User: One tyrosine stands out on this target, an aromatic ring on the surface of a helix. The protein is the flagellar secretion chaperone FliS from Halanaerobiales, and the binder is a nanobody.
Target: MRKKGAYQQYKDVQIKTANQGKLLLMLYQGCIKFLGLAIKCINDKDFEGANNYLQRARKVINELMSSLNMQQGGEIAENLAMLYEYMNHQLIQANIHKDTEKIKFVKKLLLQLLEAWQEIINGSNTEENIDTNLSINI
Starting nanobody: EVKLVESGGGLVQPGGSLRLSCAASGSTSSFLAMGWYRQTPGKQRDLVADIFPLGLTNYGDSVKGRFTISRDNTKNTVYLQMNSLKPEDTAVYYCYGIIQVTDQYWGQGTQVTVSS

Modelled complex:
Amino acid sequence: MRKKGAYQQYKDVQIKTANQGKLLLMLYQGCIKFLGLAIKCINDKDFEGANNYLQRARKVINELMSSLNMQQGGEIAENLAMLYEYMNHQLIQANIHKDTEKIKFVKKLLLQLLEAWQEIINGSNTEENIDTNLSINI
Amino acid sequence: EVKLVESGGGLVQPGGSLRLSCAASGSTSSFLAMGWYRQTPGKQRDLVADIFPLGLTNYGDSVKGRFTISRDNTKNTVYLQMNSLKPEDTAVYYCYGIIQVTDQYWGQGTQVTVSS
């Protein structure tokens, strides 16, 4: 019973329905894909392509940020908003400086978040221990 | 204003352990991220570890599995547990922090020396 209550609290931050959960995962996966393509473009000296993929990635991050339930999400929503804003800033700087290390760092953060969201959406058994690698209960 | 103060450095034998602490003062805002870089003479600072909200962490390749970063948000303090220390870990360890999105702050550094 407490396990479902905790999952519902986290779902209230950004997903309330199965359709919203599926969309959230697709947005994360799409963003991660665009970041990978941007890295490849920079390595190939295709800076116009890199700019296009980084702009697409930032649009996804902005959609994720705008979909946060700041009124009901509490500290989790605030932490996610701070993370998304940080990622957005890092990708702007990465595009200016063609810095693939900043892109890789943002991609790593998104992969960690994606893994946590997949567990929440798939009804993982992690709520038996509230302390996870992502420490969602801050 | 904002100050980061490291502690816990020192001399330790190979295979030993140290726990570094970094306490932040002078800030009214929570840190987005806190962490550690290290520097040997003549080289640039290398990422050791950092911790972001929701428990997101990053480690340098050379310290993975040996070092553990943790954070006490109620005290604005970050800790670095360093196990299985090697002579190659000898460096000045700098605490750093990010407030909001863009404001980065650095401590003065604490020396860690691993030798027999």
The tyrosine is Y86. What surrounds it?

Reply: Mostly helix. The target's N79, L80, M82, L83 and E85 lie on the same stretch, with F105, K108, L109, Q112 and L113 on another, so the site is largely greasy with a few polar and charged residues at hand. Numbers run straight along each chain, not by an antibody scheme. Nothing here is measured: the structures are modelled, and each rise or fall in binding reflects how a structure prediction model scores that variant's interface.

User: Start with CDR3. What does the candidate I98M do?

Reply: In the starting design the model finds no reliable placement for the nanobody, so I98 has no contact we can trust. With the swap, predicted affinity increases, and I98M enters the working design. M98 now rests against the target's Y86. A long, flexible, nonpolar side chain probably suits that aromatic surface.

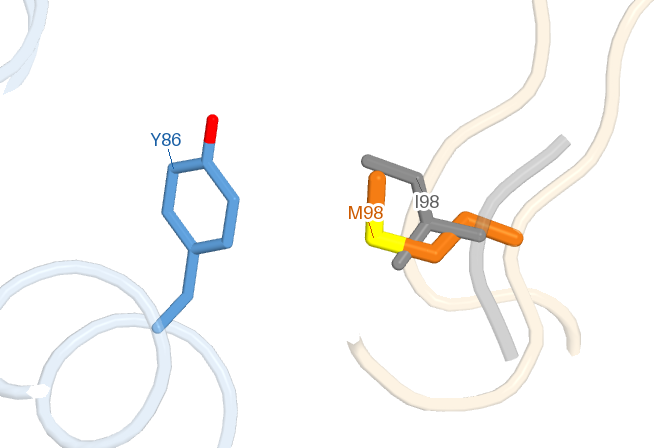
Close-up of I98M beside the target's Y86, with the old side chain in gray, the new one in orange and the target in blue. Here and below, any dashes link polar atoms that lie close in one sampled model; only those that persist from model to model count as bonds in the text.

User: Next, L54I/M98L, one swap in CDR2 and one in CDR3?

Reply: L54 nestles among the target's N79, L80 and L83, while M98 covers Y86. Predicted affinity decreases sharply for the pair, so the working design keeps L54 and M98. The model no longer settles on a dependable pose, which leaves no new contacts to interpret. Nor can the pair show which swap does the damage.

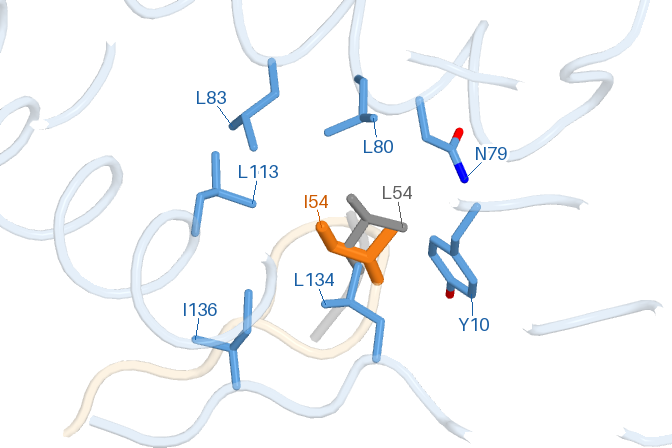
Close-up of L54I near the target's N79, L80 and L83.

User: What about P53V, also in CDR2?

Reply: P53 lies against the target's N79 and L83. Here predicted affinity increases by a large margin, and V53 joins the working design. Valine meets the same two residues as proline did. The visible gain is elsewhere: the binder's L32, in CDR1, now reaches L83. That extra nonpolar contact may help, but it hardly accounts for so large a change.

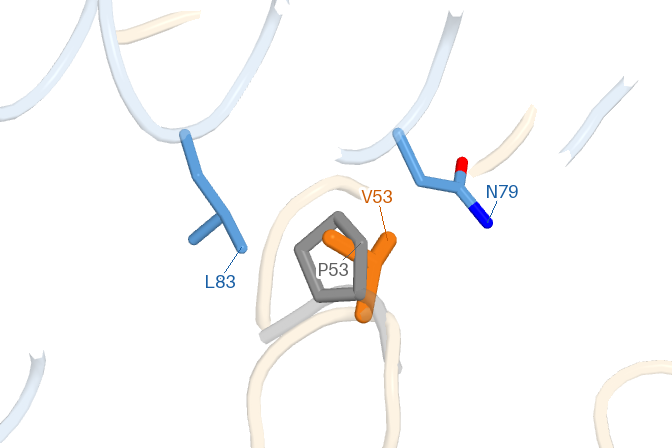
Close-up of P53V with the target's N79 and L83.

User: Then L32M/N58M, in CDR1 and CDR2?

Reply: L32 sits against the target's M82, L83 and Y86, and N58 against F105. Predicted affinity stays about level, so neither swap is carried forward. M32 keeps all three of its neighbors, and M58 adds K108 and L109 to F105. Methionine is nonpolar like leucine, which may be why position 32 takes it quietly, though the two swaps could also offset each other.

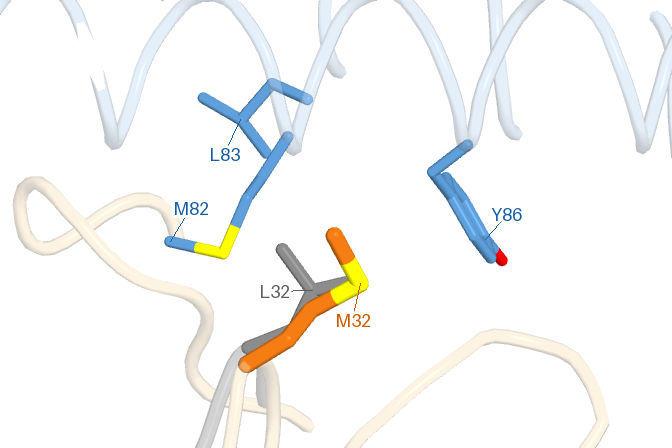
Close-up of L32M with the target's M82, L83 and Y86.

User: Now two CDR2 swaps together, F52L/L56F?

Reply: F52 spans the target's L83, Y86, F105 and L109. L56 fills in against L83, L109, Q112 and L113. The candidate fares badly: predicted affinity decreases sharply, and both original residues stay. No trustworthy pose remains. One swap removes an aromatic ring and the other adds one, and this pair alone can't separate their effects.

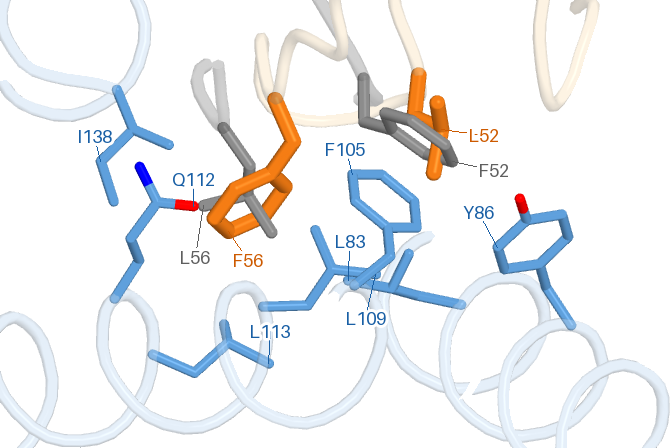
Close-up of F52L/L56F among the target's L83, Y86, F105, L109 and L113.

User: And L56A by itself?

Reply: The same four target residues are at stake: L83, L109, Q112 and L113. Again predicted affinity decreases sharply, and L56 stays. The modelled pose is lost, and this time a single swap is responsible. Alanine is probably too small to fill the space leucine occupies.

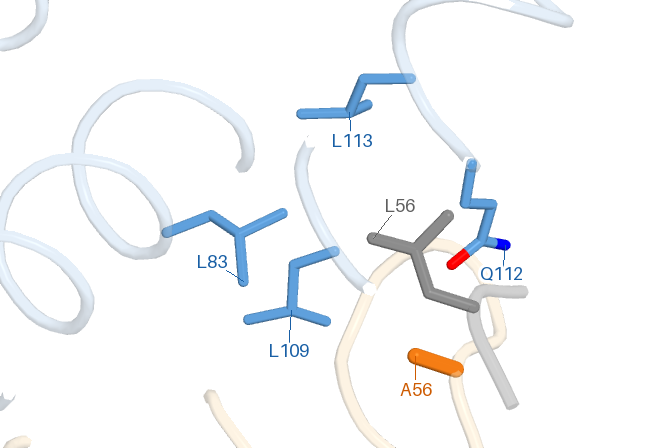
Close-up of L56A with the target's L83, L109, Q112 and L113.

User: How about L32Q/V101I, in CDR1 and CDR3?

Reply: L32 touches M82, L83 and Y86 on the target, and V101 touches Y86 and H89. Together the swaps are costly; predicted affinity decreases sharply and the working design is unchanged. Q32 holds only M82, while I101 keeps its contacts and adds E85. The whole pose shifts: L47 gains F105 and D61 forms a salt bridge with the target's K108, but F52 loses F105 and V53 loses L83. A polar side chain at 32 probably fits this greasy spot poorly, though the pair doesn't prove it.

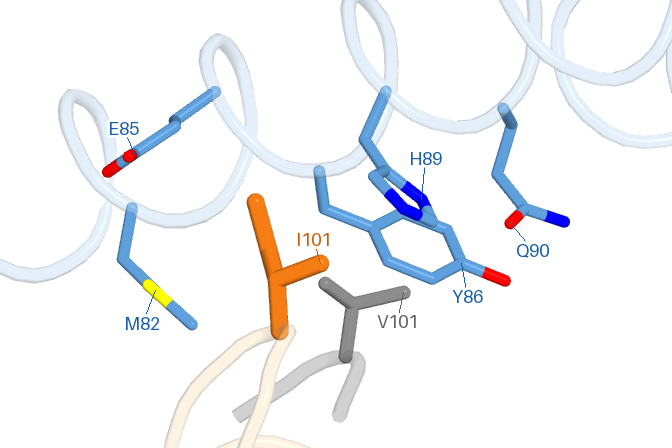
Close-up of V101I near the target's M82, E85, Y86 and H89.

User: Would D50A/G55K, both in CDR2, do anything?

Reply: D50 leans on the target's F105, and G55 only grazes Q112. Predicted affinity decreases sharply, so both swaps are dropped. A50 has no lasting contact with the target, and K55 does no more than G55 did. A new salt bridge between the binder's K75 and the target's E75 doesn't make up for it. Losing the F105 contact may matter, but the swaps are not separated.

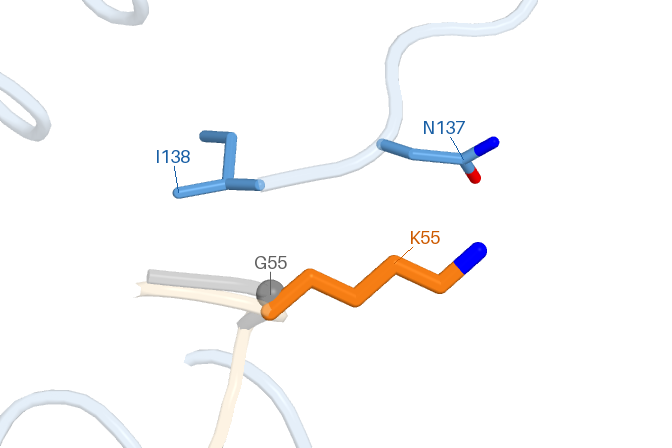
Close-up of G55K near the target's N137 and I138.

User: Back to position 56, with the gentler L56V?

Reply: L56 still has L83, L109, Q112 and L113 around it. Even so modest a trim is heavily penalized: predicted affinity decreases sharply, and leucine remains. No dependable pose survives. Valine is nonpolar too, so the likely problem is its shorter reach.

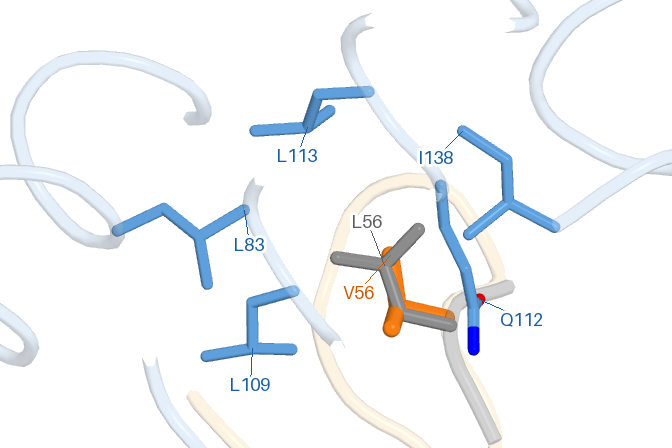
Close-up of L56V with the target's L83, L109, Q112 and L113.

User: N58D puts a negative charge near the target's K108. Does that pay?

Reply: N58 rests on F105. Despite the tempting charge, predicted affinity decreases sharply, and N58 is retained. D58 does form the salt bridge with K108 and still touches F105, but the binder's F52 loses L109. The acid may be poorly suited to a spot beside an aromatic ring; the contacts alone don't explain so large a drop.

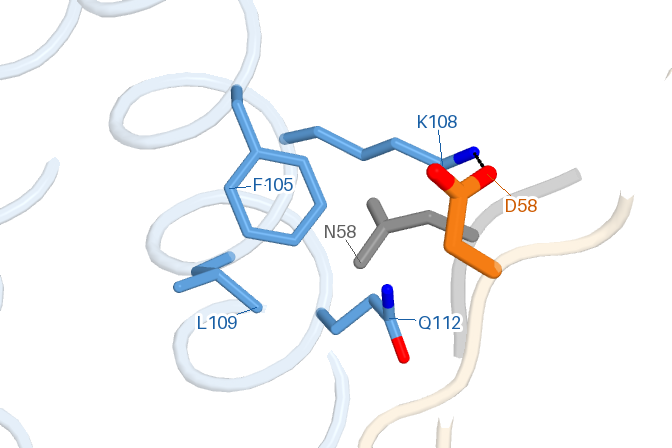
Close-up of N58D with the target's F105, K108 and L109.

User: And a charge in CDR3, I99E?

Reply: I99 merely brushes the target's M82. Predicted affinity decreases, less drastically than with N58D, and I99 stays. E99 has no steady contact with the target. Swapping a nonpolar side chain for a charged one beside a nonpolar methionine is a plausible cause.

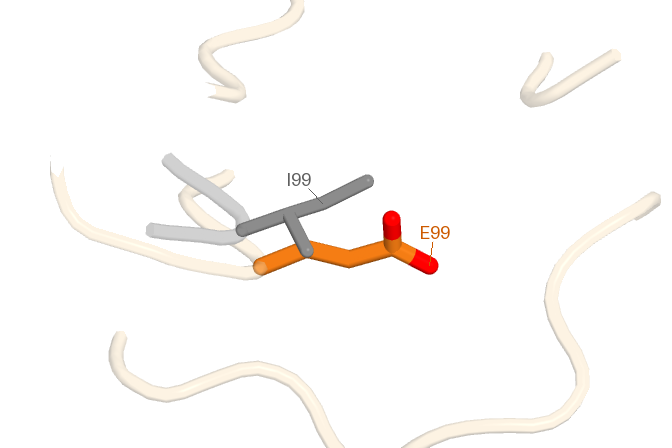
Close-up of I99E, where no target residue is near enough to be drawn.

User: What if CDR2 gets bulkier, with L56W/N58I?

Reply: L56 covers L83, L109, Q112 and L113; N58 covers F105. This candidate also fails to hold up, as predicted affinity decreases sharply and both residues are kept. The model offers no reliable pose. Tryptophan may be too large for leucine's place, but N58I could share the blame.

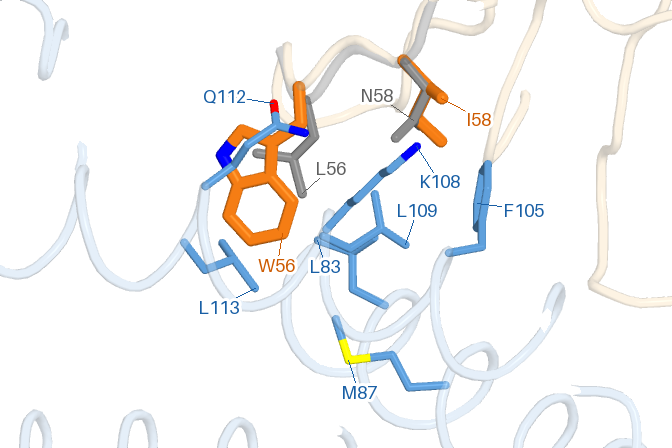
Close-up of L56W/N58I, laid onto the earlier design's pose, with the target's L83, F105, L109 and L113.

User: Try isoleucine twice, L32I/L54I?

Reply: L32 meets M82, L83 and Y86, and L54 meets N79, L80 and L83. Predicted affinity decreases sharply, leaving both leucines in place. The confident pose disappears. Isoleucine is as greasy as leucine but differently branched, so shape may be the issue, at either position or both.

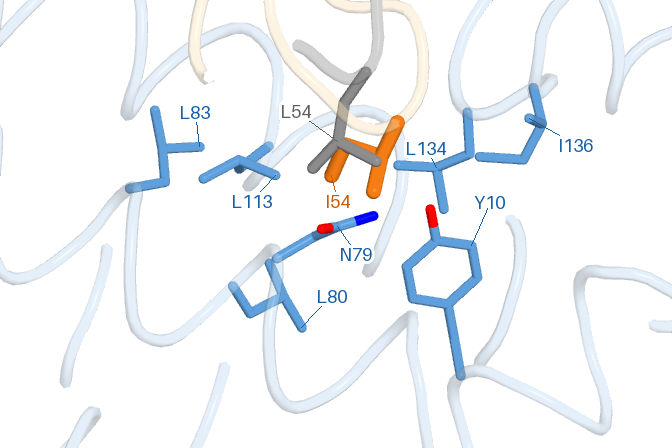
Close-up of L54I near the target's N79, L80 and L83.

User: Now L32F/V101P, in CDR1 and CDR3?

Reply: L32 has M82, L83 and Y86 as neighbors, and V101 has Y86 and H89. With both swaps, predicted affinity increases, and the pair enters the working design. F32 keeps the same three neighbors. P101 gives up H89 but touches M82 and E85 as well as Y86. Elsewhere L47 gains F105 as F52 lets it go. An aromatic ring probably suits the greasy surface at 32, but the gain belongs to the pair.

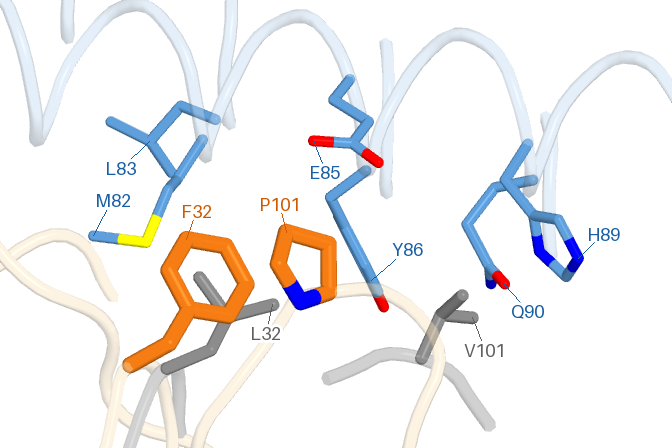
Close-up of L32F/V101P with the target's M82, L83, E85, Y86 and H89.

User: And L54I/Y59N, both in CDR2?

Reply: L54 lies on N79, L80 and L83, while Y59 just skims F105 and K108. Predicted affinity decreases sharply, and neither swap is adopted. I54 loses L80 but picks up N137 and I138, including a hydrogen bond between its backbone and N137's. N59 skims the same residues as before. Meanwhile V53 and L56 both lose L83, so the new contacts may come at the expense of the greasy core.

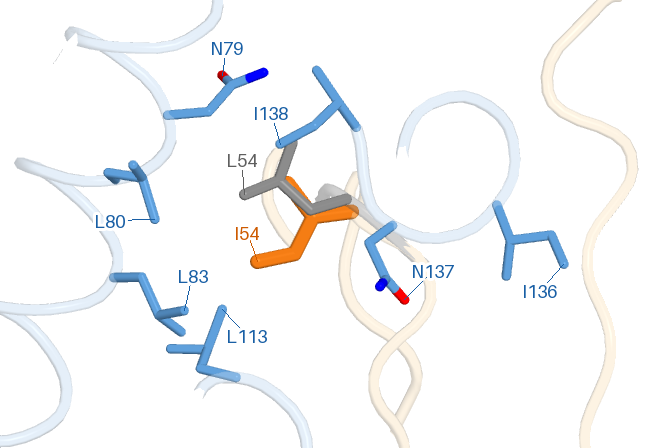
Close-up of L54I with the target's N79, L80, L83, N137 and I138.

User: So which design comes out on top?

Reply: The one carrying I98M, P53V, L32F and V101P, with a far higher predicted affinity than the start and a confident modelled pose.
Final nanobody: EVKLVESGGGLVQPGGSLRLSCAASGSTSSFFAMGWYRQTPGKQRDLVADIFVLGLTNYGDSVKGRFTISRDNTKNTVYLQMNSLKPEDTAVYYCYGMIQPTDQYWGQGTQVTVSS

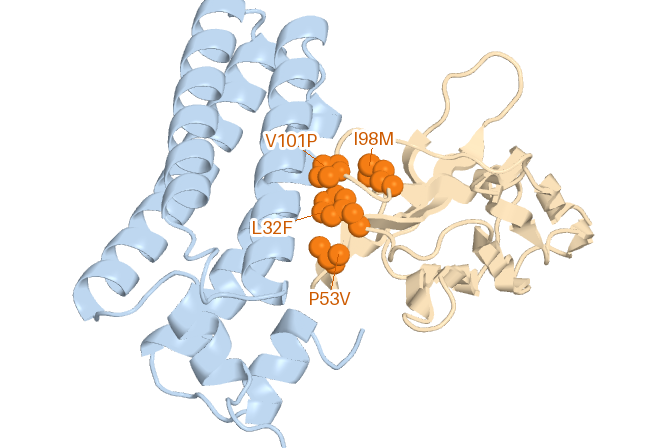
The whole final complex, with the target in pale blue, the nanobody in pale orange and the changed side chains as orange spheres.

User: What does this target want from a binder, then?

Reply: The predictions favor a greasy CDR2 with a close fit. L56 is the clearest case: alanine and valine each fail alone, and phenylalanine and tryptophan fail in company. Leucine also looks best at 54, since isoleucine loses all three times, though always with a partner swap. Valine beats proline at 53. F52 is worth keeping for its contacts with L83, Y86 and L109, although its only swap was paired.

Around Y86, the predictions favor methionine at 98 and a nonpolar side chain at 32, with phenylalanine there and proline at 101 winning as a pair. Polar contacts play a supporting part: N58's side chain hydrogen-bonds to F105's backbone, T57's backbone bonds to Q112, and D61 pairs with K108.

What to avoid is trimming L56, or placing an acid at 58 or 99. Glutamine at 32 and the loss of D50 look risky too, with less certainty because each was tested alongside another swap. A new salt bridge is no guarantee of a gain: N58D makes one and still loses.